Design review of a minibinder against PTS sugar transporter subunit IIB

The target was PTS sugar transporter subunit IIB from Erysipelotrichaceae.

Target sequence: MRILLTCCMGMSTSLLVESMHQTAKKHHQEHQIWCIDQEQVEKEVQHCDVLLLGPQIRHTYKRLYKAYASFVPVIMIDAQAYGRLDGEMVLNQAMEAIRQYKENGNYLDFNEEEWKV

Starting binder: GQKRIKELLEMIKERLKGINKEEFDDVNTYYMLMAKIANATKADLAEMERIRKKMPILFSLMDQLMAAIMEERANN

The predicted pose of the binder on its target:
Amino acid sequence: MRILLTCCMGMSTSLLVESMHQTAKKHHQEHQIWCIDQEQVEKEVQHCDVLLLGPQIRHTYKRLYKAYASFVPVIMIDAQAYGRLDGEMVLNQAMEAIRQYKENGNYLDFNEEEWKV
Amino acid sequence: GQKRIKELLEMIKERLKGINKEEFDDVNTYYMLMAKIANATKADLAEMERIRKKMPILFSLMDQLMAAIMEERANN
């Protein structure tokens, strides 16, 4: 699967991506996992199966969803998983979003608790 | 290489499971400030130092993991 993350570029994103890579290796899965700045999303989103947003850019969710949800699932990364570097939970979140999107043609299964932070 | 990265990540993740809510919020604050480090104010740098001193082993492991990741990328 092709999993695109967009967040504030920094240490936490690099560590989370590494945690997701380690999970993929543990399960003998081949995934393409990369992170970009928000301004690069327009040209990269057509090359991914899912767009994940970090909690630091929560304020951008409605805009990015309106722009891209007709092409790919757009989801907020679980804030607990992000802060704890839980690559397994984030990878599972991405895989479930892709599965549901293929079945329904959209994905709205985001955690409402992330909106109340 | 990869074995060291895996071990450091596992140690960091285990410590992150054990921290309380206040500490978890501090870790997330640190992530946010680090992402803006090029534009950090003196107050931001002081806050980052406060958080590191509160959890010195965790942040030492994170520093080591980042260094190991960067070293692995440089050797590819």

All structures and binding outcomes described here were computed, and none was measured in a laboratory.

Round 1 applied p.Asn28Tyr + p.Met62Gly to the starting binder, and its predicted association with the target seemed to deteriorate. Binder Asn28 had only grazed target Gly83, whereas Tyr28 reached target Pro55 and Ala79. Gly62, however, gave up the methionine's packing against target Met11 and Leu15, and binder Gln2, Tyr30 and Tyr31 also lost interactions. Replacing a hydrophobic helix residue with glycine was a plausible cause, though the mutations were not tested separately.

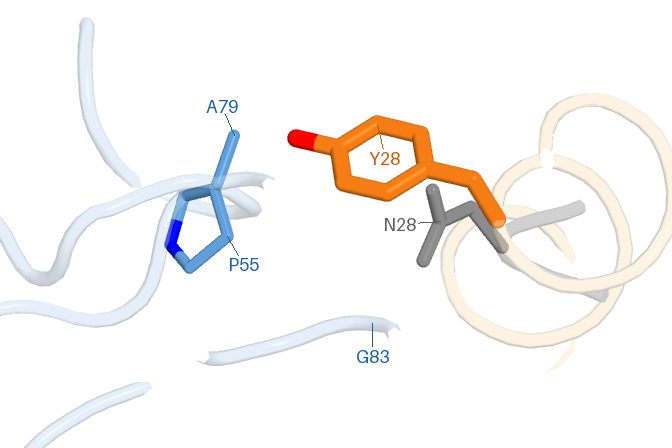
The p.Asn28Tyr site, with the old side chain in gray, the new one in orange and target Pro55, Ala79 and Gly83 in blue. The close-ups each come from a single predicted structure, whose polar contacts are dashed; some don't hold up in repeat predictions, and the text doesn't count them.

After p.Tyr31Gln in round 2, modelled binding appeared reduced. The binder's tyrosine had rested against target Met11, Ser12, Tyr82 and Gly83 and hydrogen-bonded to the Gly83 backbone. Glutamine engaged only Ser12, and its new hydrogen bond there probably could not replace the broad surface of the ring.

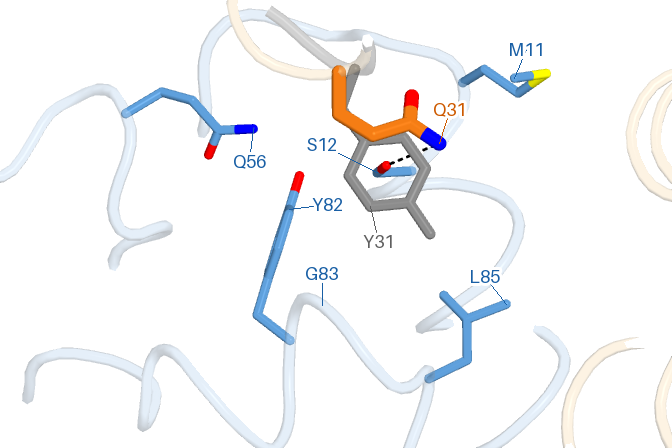
The p.Tyr31Gln site with target Met11, Ser12, Gln56, Tyr82, Gly83 and Leu85.

Under p.Ile69His in round 3, predicted affinity went down sharply. Ile69, on binder helix 4, had lain against target Glu18. The mutant could not be placed reliably on the target, so a need for an aliphatic side chain here was only an inference.

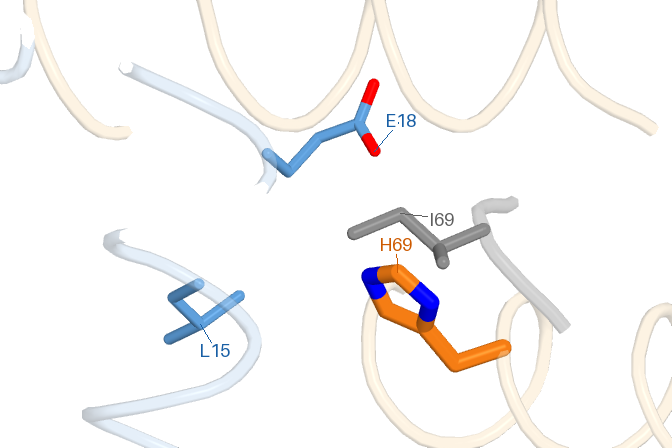
The p.Ile69His site beside target Leu15 and Glu18.

Round 4 compared p.Met66Tyr with the starting binder, still the current lead, and the computed outcome was positive for binding. Like the methionine, Tyr66 contacted target Met11, Ser14 and Leu15, while binder Tyr30 lost touch with Met11. No new partner explained the gain, but the ring may have covered this largely nonpolar patch more fully. This variant became the current lead.

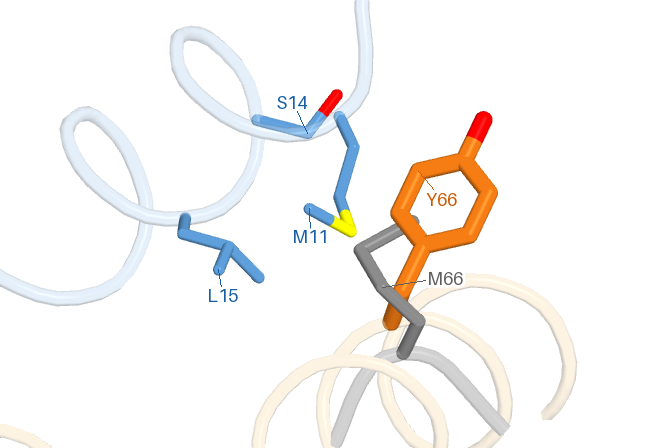
The p.Met66Tyr site with target Met11, Ser14 and Leu15.

With p.Leu65Tyr in round 5, the modelled association seemed to deteriorate severely. Binder Leu65 had leaned on target Leu15, and the mutant gave no trustworthy binding geometry. A tyrosine may have been too bulky or too polar for this position, even though one suited its neighbour.

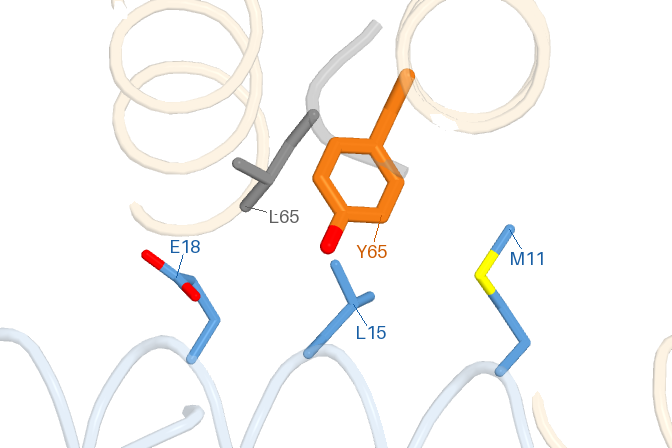
The p.Leu65Tyr site near target Met11, Leu15 and Glu18.

After p.Leu16Glu + p.Arg73Gln in round 6, predicted binding looked greatly reduced. Binder Leu16 had packed against target Arg84 and Leu85, with a backbone hydrogen bond to Arg84, while binder Arg73 had no lasting contact. A charge in place of that leucine was the likelier cause, but the mutations came together and the resulting complex was uncertain.

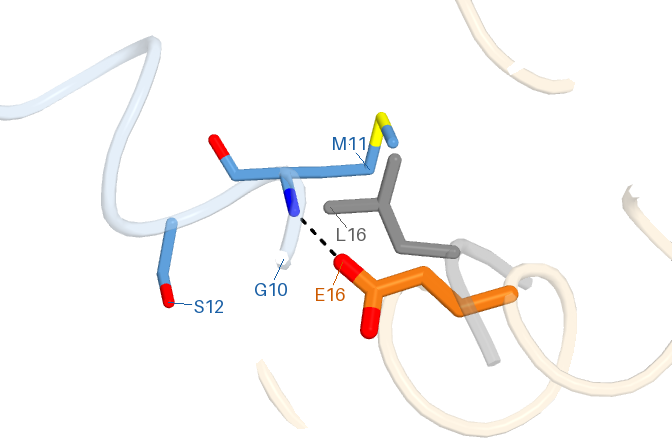
The p.Leu16Glu site, with the old binder overlaid on the new pose and target Gly10, Met11 and Ser12 drawn.

Under p.Ile5Met + p.Ile69Arg in round 7, expected affinity fell steeply. Both binder isoleucines had touched target Glu18, and in the current lead Ile69 also met target Leu15. Arginine might seem a natural partner for glutamate, yet no dependable pose emerged. Together with the histidine result, this suggested that position 69 served through nonpolar packing, although Met5 may have shared the blame.

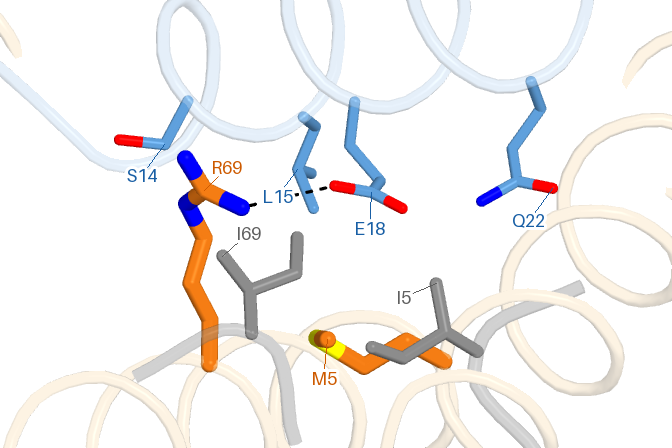
The p.Ile5Met + p.Ile69Arg sites with target Ser14, Leu15, Glu18 and Gln22.

Round 8 set p.Ala46Lys against the current lead, and the computed outcome was flat for binding. Neither residue made sustained contact with the target from this site on binder helix 3, which probably explained the indifference. Ala46 was retained.

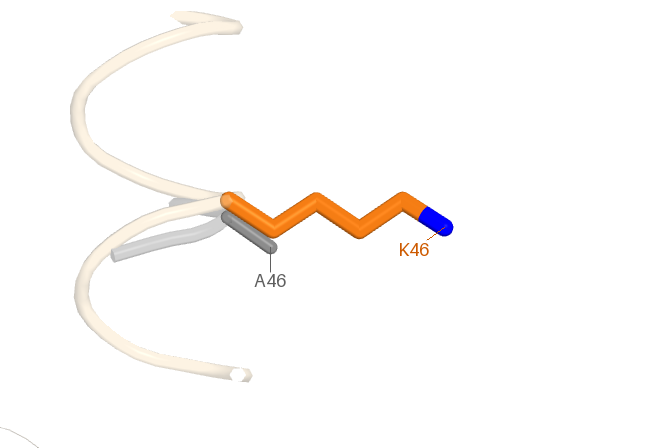
The p.Ala46Lys site, with no target residue near enough to draw.

With p.Lys13Phe + p.Val27Asn in round 9, the predicted association seemed to weaken. Binder Lys13 had brushed target Ser19, Arg84 and Leu85, whereas Phe13 settled against target Asp86. Binder Asn27 hydrogen-bonded to the backbone of target Gly83, which valine had scarcely reached. An aromatic ring is a poor partner for a carboxylate, and burying an amide costs hydration, so either mutation could have been responsible.

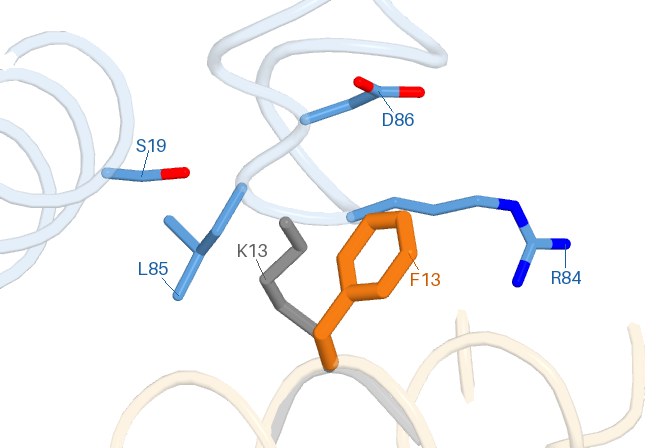
The p.Lys13Phe site with target Ser19, Arg84, Leu85 and Asp86.

After p.Leu65Asn + p.Arg73Leu in round 10, modelled binding appeared much reduced. The variant had no reliable placement, but of the replaced binder residues only Leu65 had held a steady contact, with target Leu15. Read alongside round 5, this pointed to a need for a moderately sized hydrophobe at position 65, without excluding a role for Arg73.

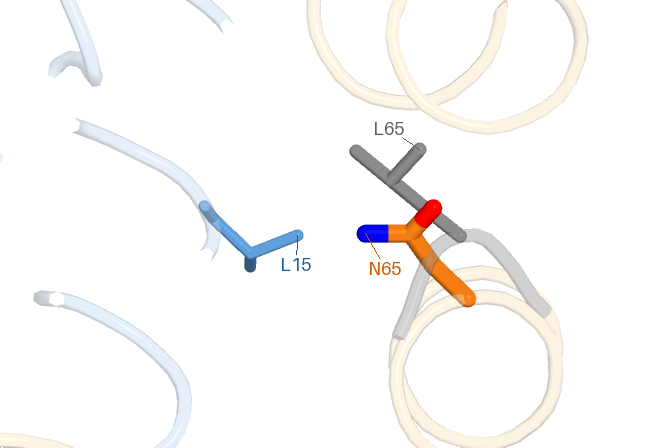
The p.Leu65Asn site beside target Leu15.

Under p.Leu9Lys in round 11, predicted affinity went far down. Leu9, on binder helix 1, had sat against target Ser19 and Gln22, and the lysine variant could not be positioned with confidence. Although those partners are polar, the site seemed to favor the close fit of leucine over a flexible, charged chain.

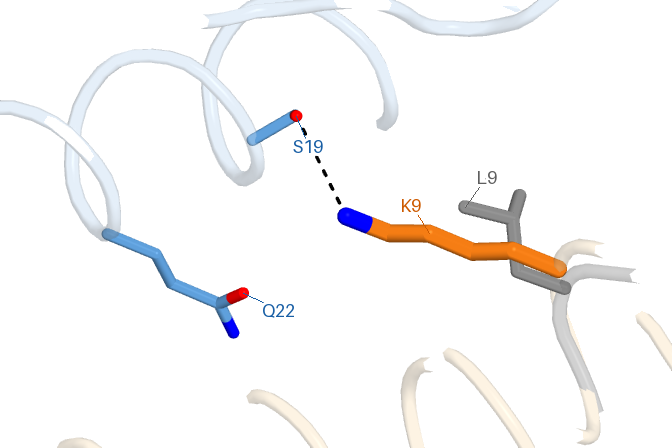
The p.Leu9Lys site, with the old binder overlaid on the new pose and target Ser19 and Gln22 drawn.

Round 12 weighed p.Phe24Asn against the current lead, with a strongly negative computed outcome for binding. Binder Phe24 had covered target Gln80, Gly83 and Arg84, a surface that asparagine merely skimmed, and binder Leu16 lost its backbone hydrogen bond to Arg84. New interactions from binder Leu9, Val27 and Asn28 did not compensate, suggesting that the ring was an anchor.

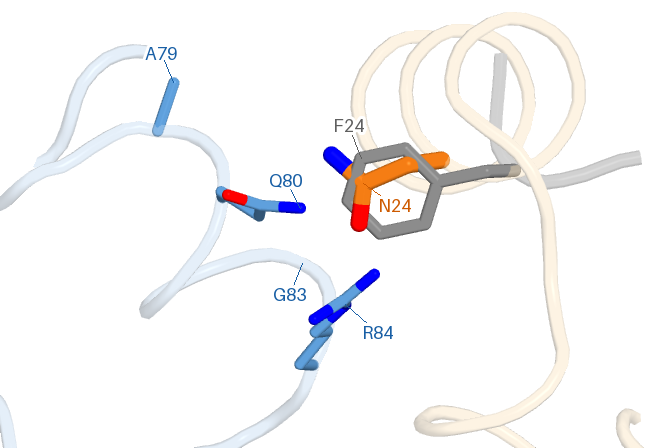
The p.Phe24Asn site with target Ala79, Gln80, Gly83 and Arg84.

With p.Lys13Asn in round 13, the modelled association seemed to hold. Both polar side chains made only glancing contact with target Ser19, Arg84 and Leu85, so there was apparently little to lose or gain. The mutation was not kept.

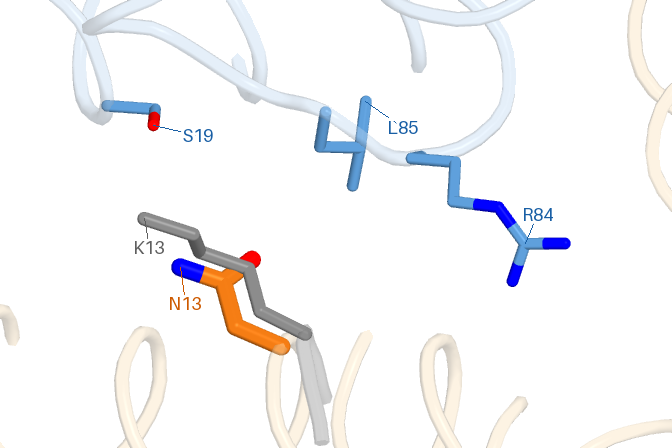
The p.Lys13Asn site near target Ser19, Arg84 and Leu85.

After p.Ile12Val in round 14, predicted binding looked essentially unchanged. Isoleucine and valine alike hardly reached target Leu85, so the missing carbon probably mattered little. The current lead stayed as it was.

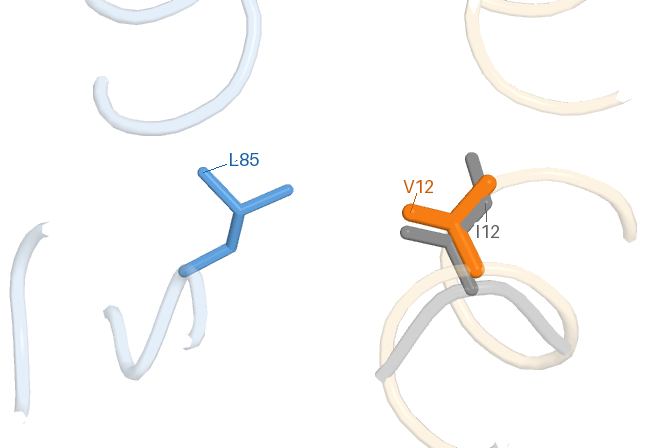
The p.Ile12Val site beside target Leu85.

Under p.Ile12Val + p.Lys13Leu in round 15, expected affinity went up. Binder Val12 remained marginal, but Leu13 packed against target Leu85, which lysine had only brushed. Because the valine alone had been neutral, the leucine probably supplied the gain, making a hydrophobic contact that neither asparagine nor phenylalanine had established. Both mutations were carried forward.

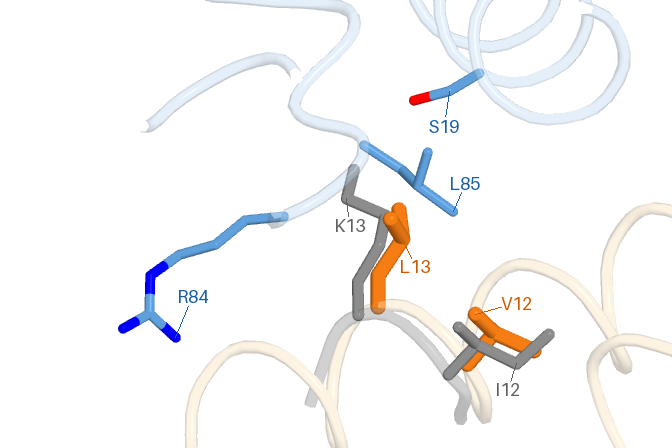
The p.Ile12Val + p.Lys13Leu sites with target Ser19, Arg84 and Leu85.

Round 16 compared p.Asn28Met with the current lead, and the computed outcome was positive for binding. Where asparagine had grazed target Gly83, methionine lay against both Gly83 and target Pro55, and binder Met32 now reached Pro55 too. A flexible nonpolar chain likely suited the proline ring and the exposed glycine backbone. Tyrosine had also reached Pro55 in round 1, but p.Met62Gly had obscured its effect. Met28 was kept.

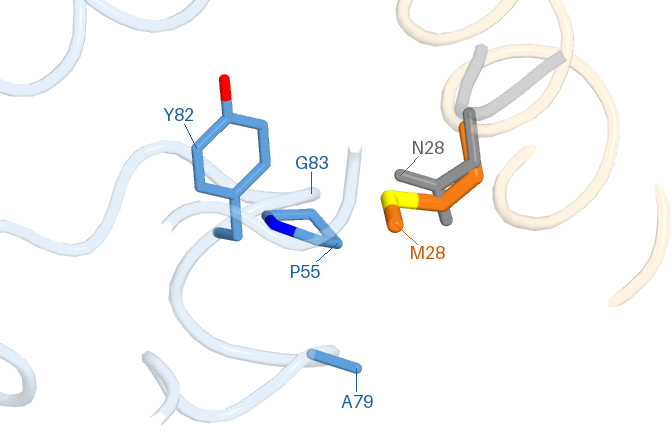
The p.Asn28Met site with target Pro55, Ala79, Tyr82 and Gly83.

The best design overall carried p.Ile12Val + p.Lys13Leu + p.Asn28Met + p.Met66Tyr. It was predicted to bind far better than the starting binder, with a confidently modelled interface.

Final binder: GQKRIKELLEMVLERLKGINKEEFDDVMTYYMLMAKIANATKADLAEMERIRKKMPILFSLMDQLYAAIMEERANN

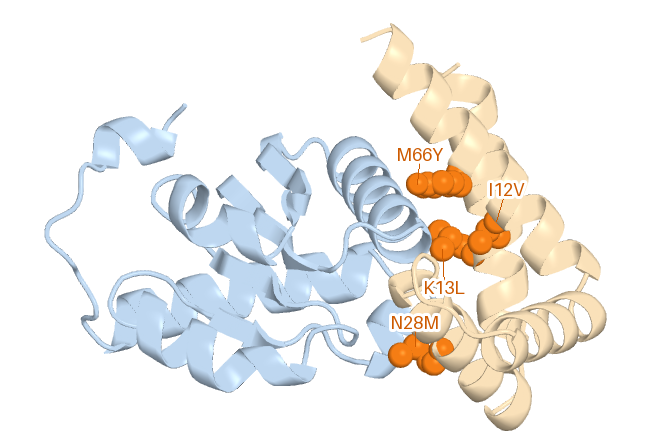
The whole final complex, with the target in pale blue, the binder in pale orange and side chains that differ from the start as orange spheres.

Taken together, the predictions favored a largely hydrophobic face built from binder helices 1, 2 and 4. Against target Met11, Ser14, Leu15 and Glu18, they favored an aromatic Tyr66 flanked by nonpolar Met62, Leu65 and Ile69, with binder Leu9 extending the face to target Ser19 and Gln22. Along target Gln80 to Leu85, they favored rings at binder positions 24 and 31 and leucines at 13 and 16, while methionines at 28 and 32 covered target Pro55. The evidence for binder Leu16 and Met62 came from paired mutations, and Met32 was never varied.

The predictions argued against trading binder Phe24 or Tyr31 for small polar residues, placing charged or polar side chains at 9, 16, 65 or 69, and stripping position 62 to glycine. Conservative change at 12 and a lysine at 46 were tolerated. New hydrogen bonds did not rescue the variants that gained them, and the favored route was to preserve the existing packing and extend it with well-fitting hydrophobic side chains.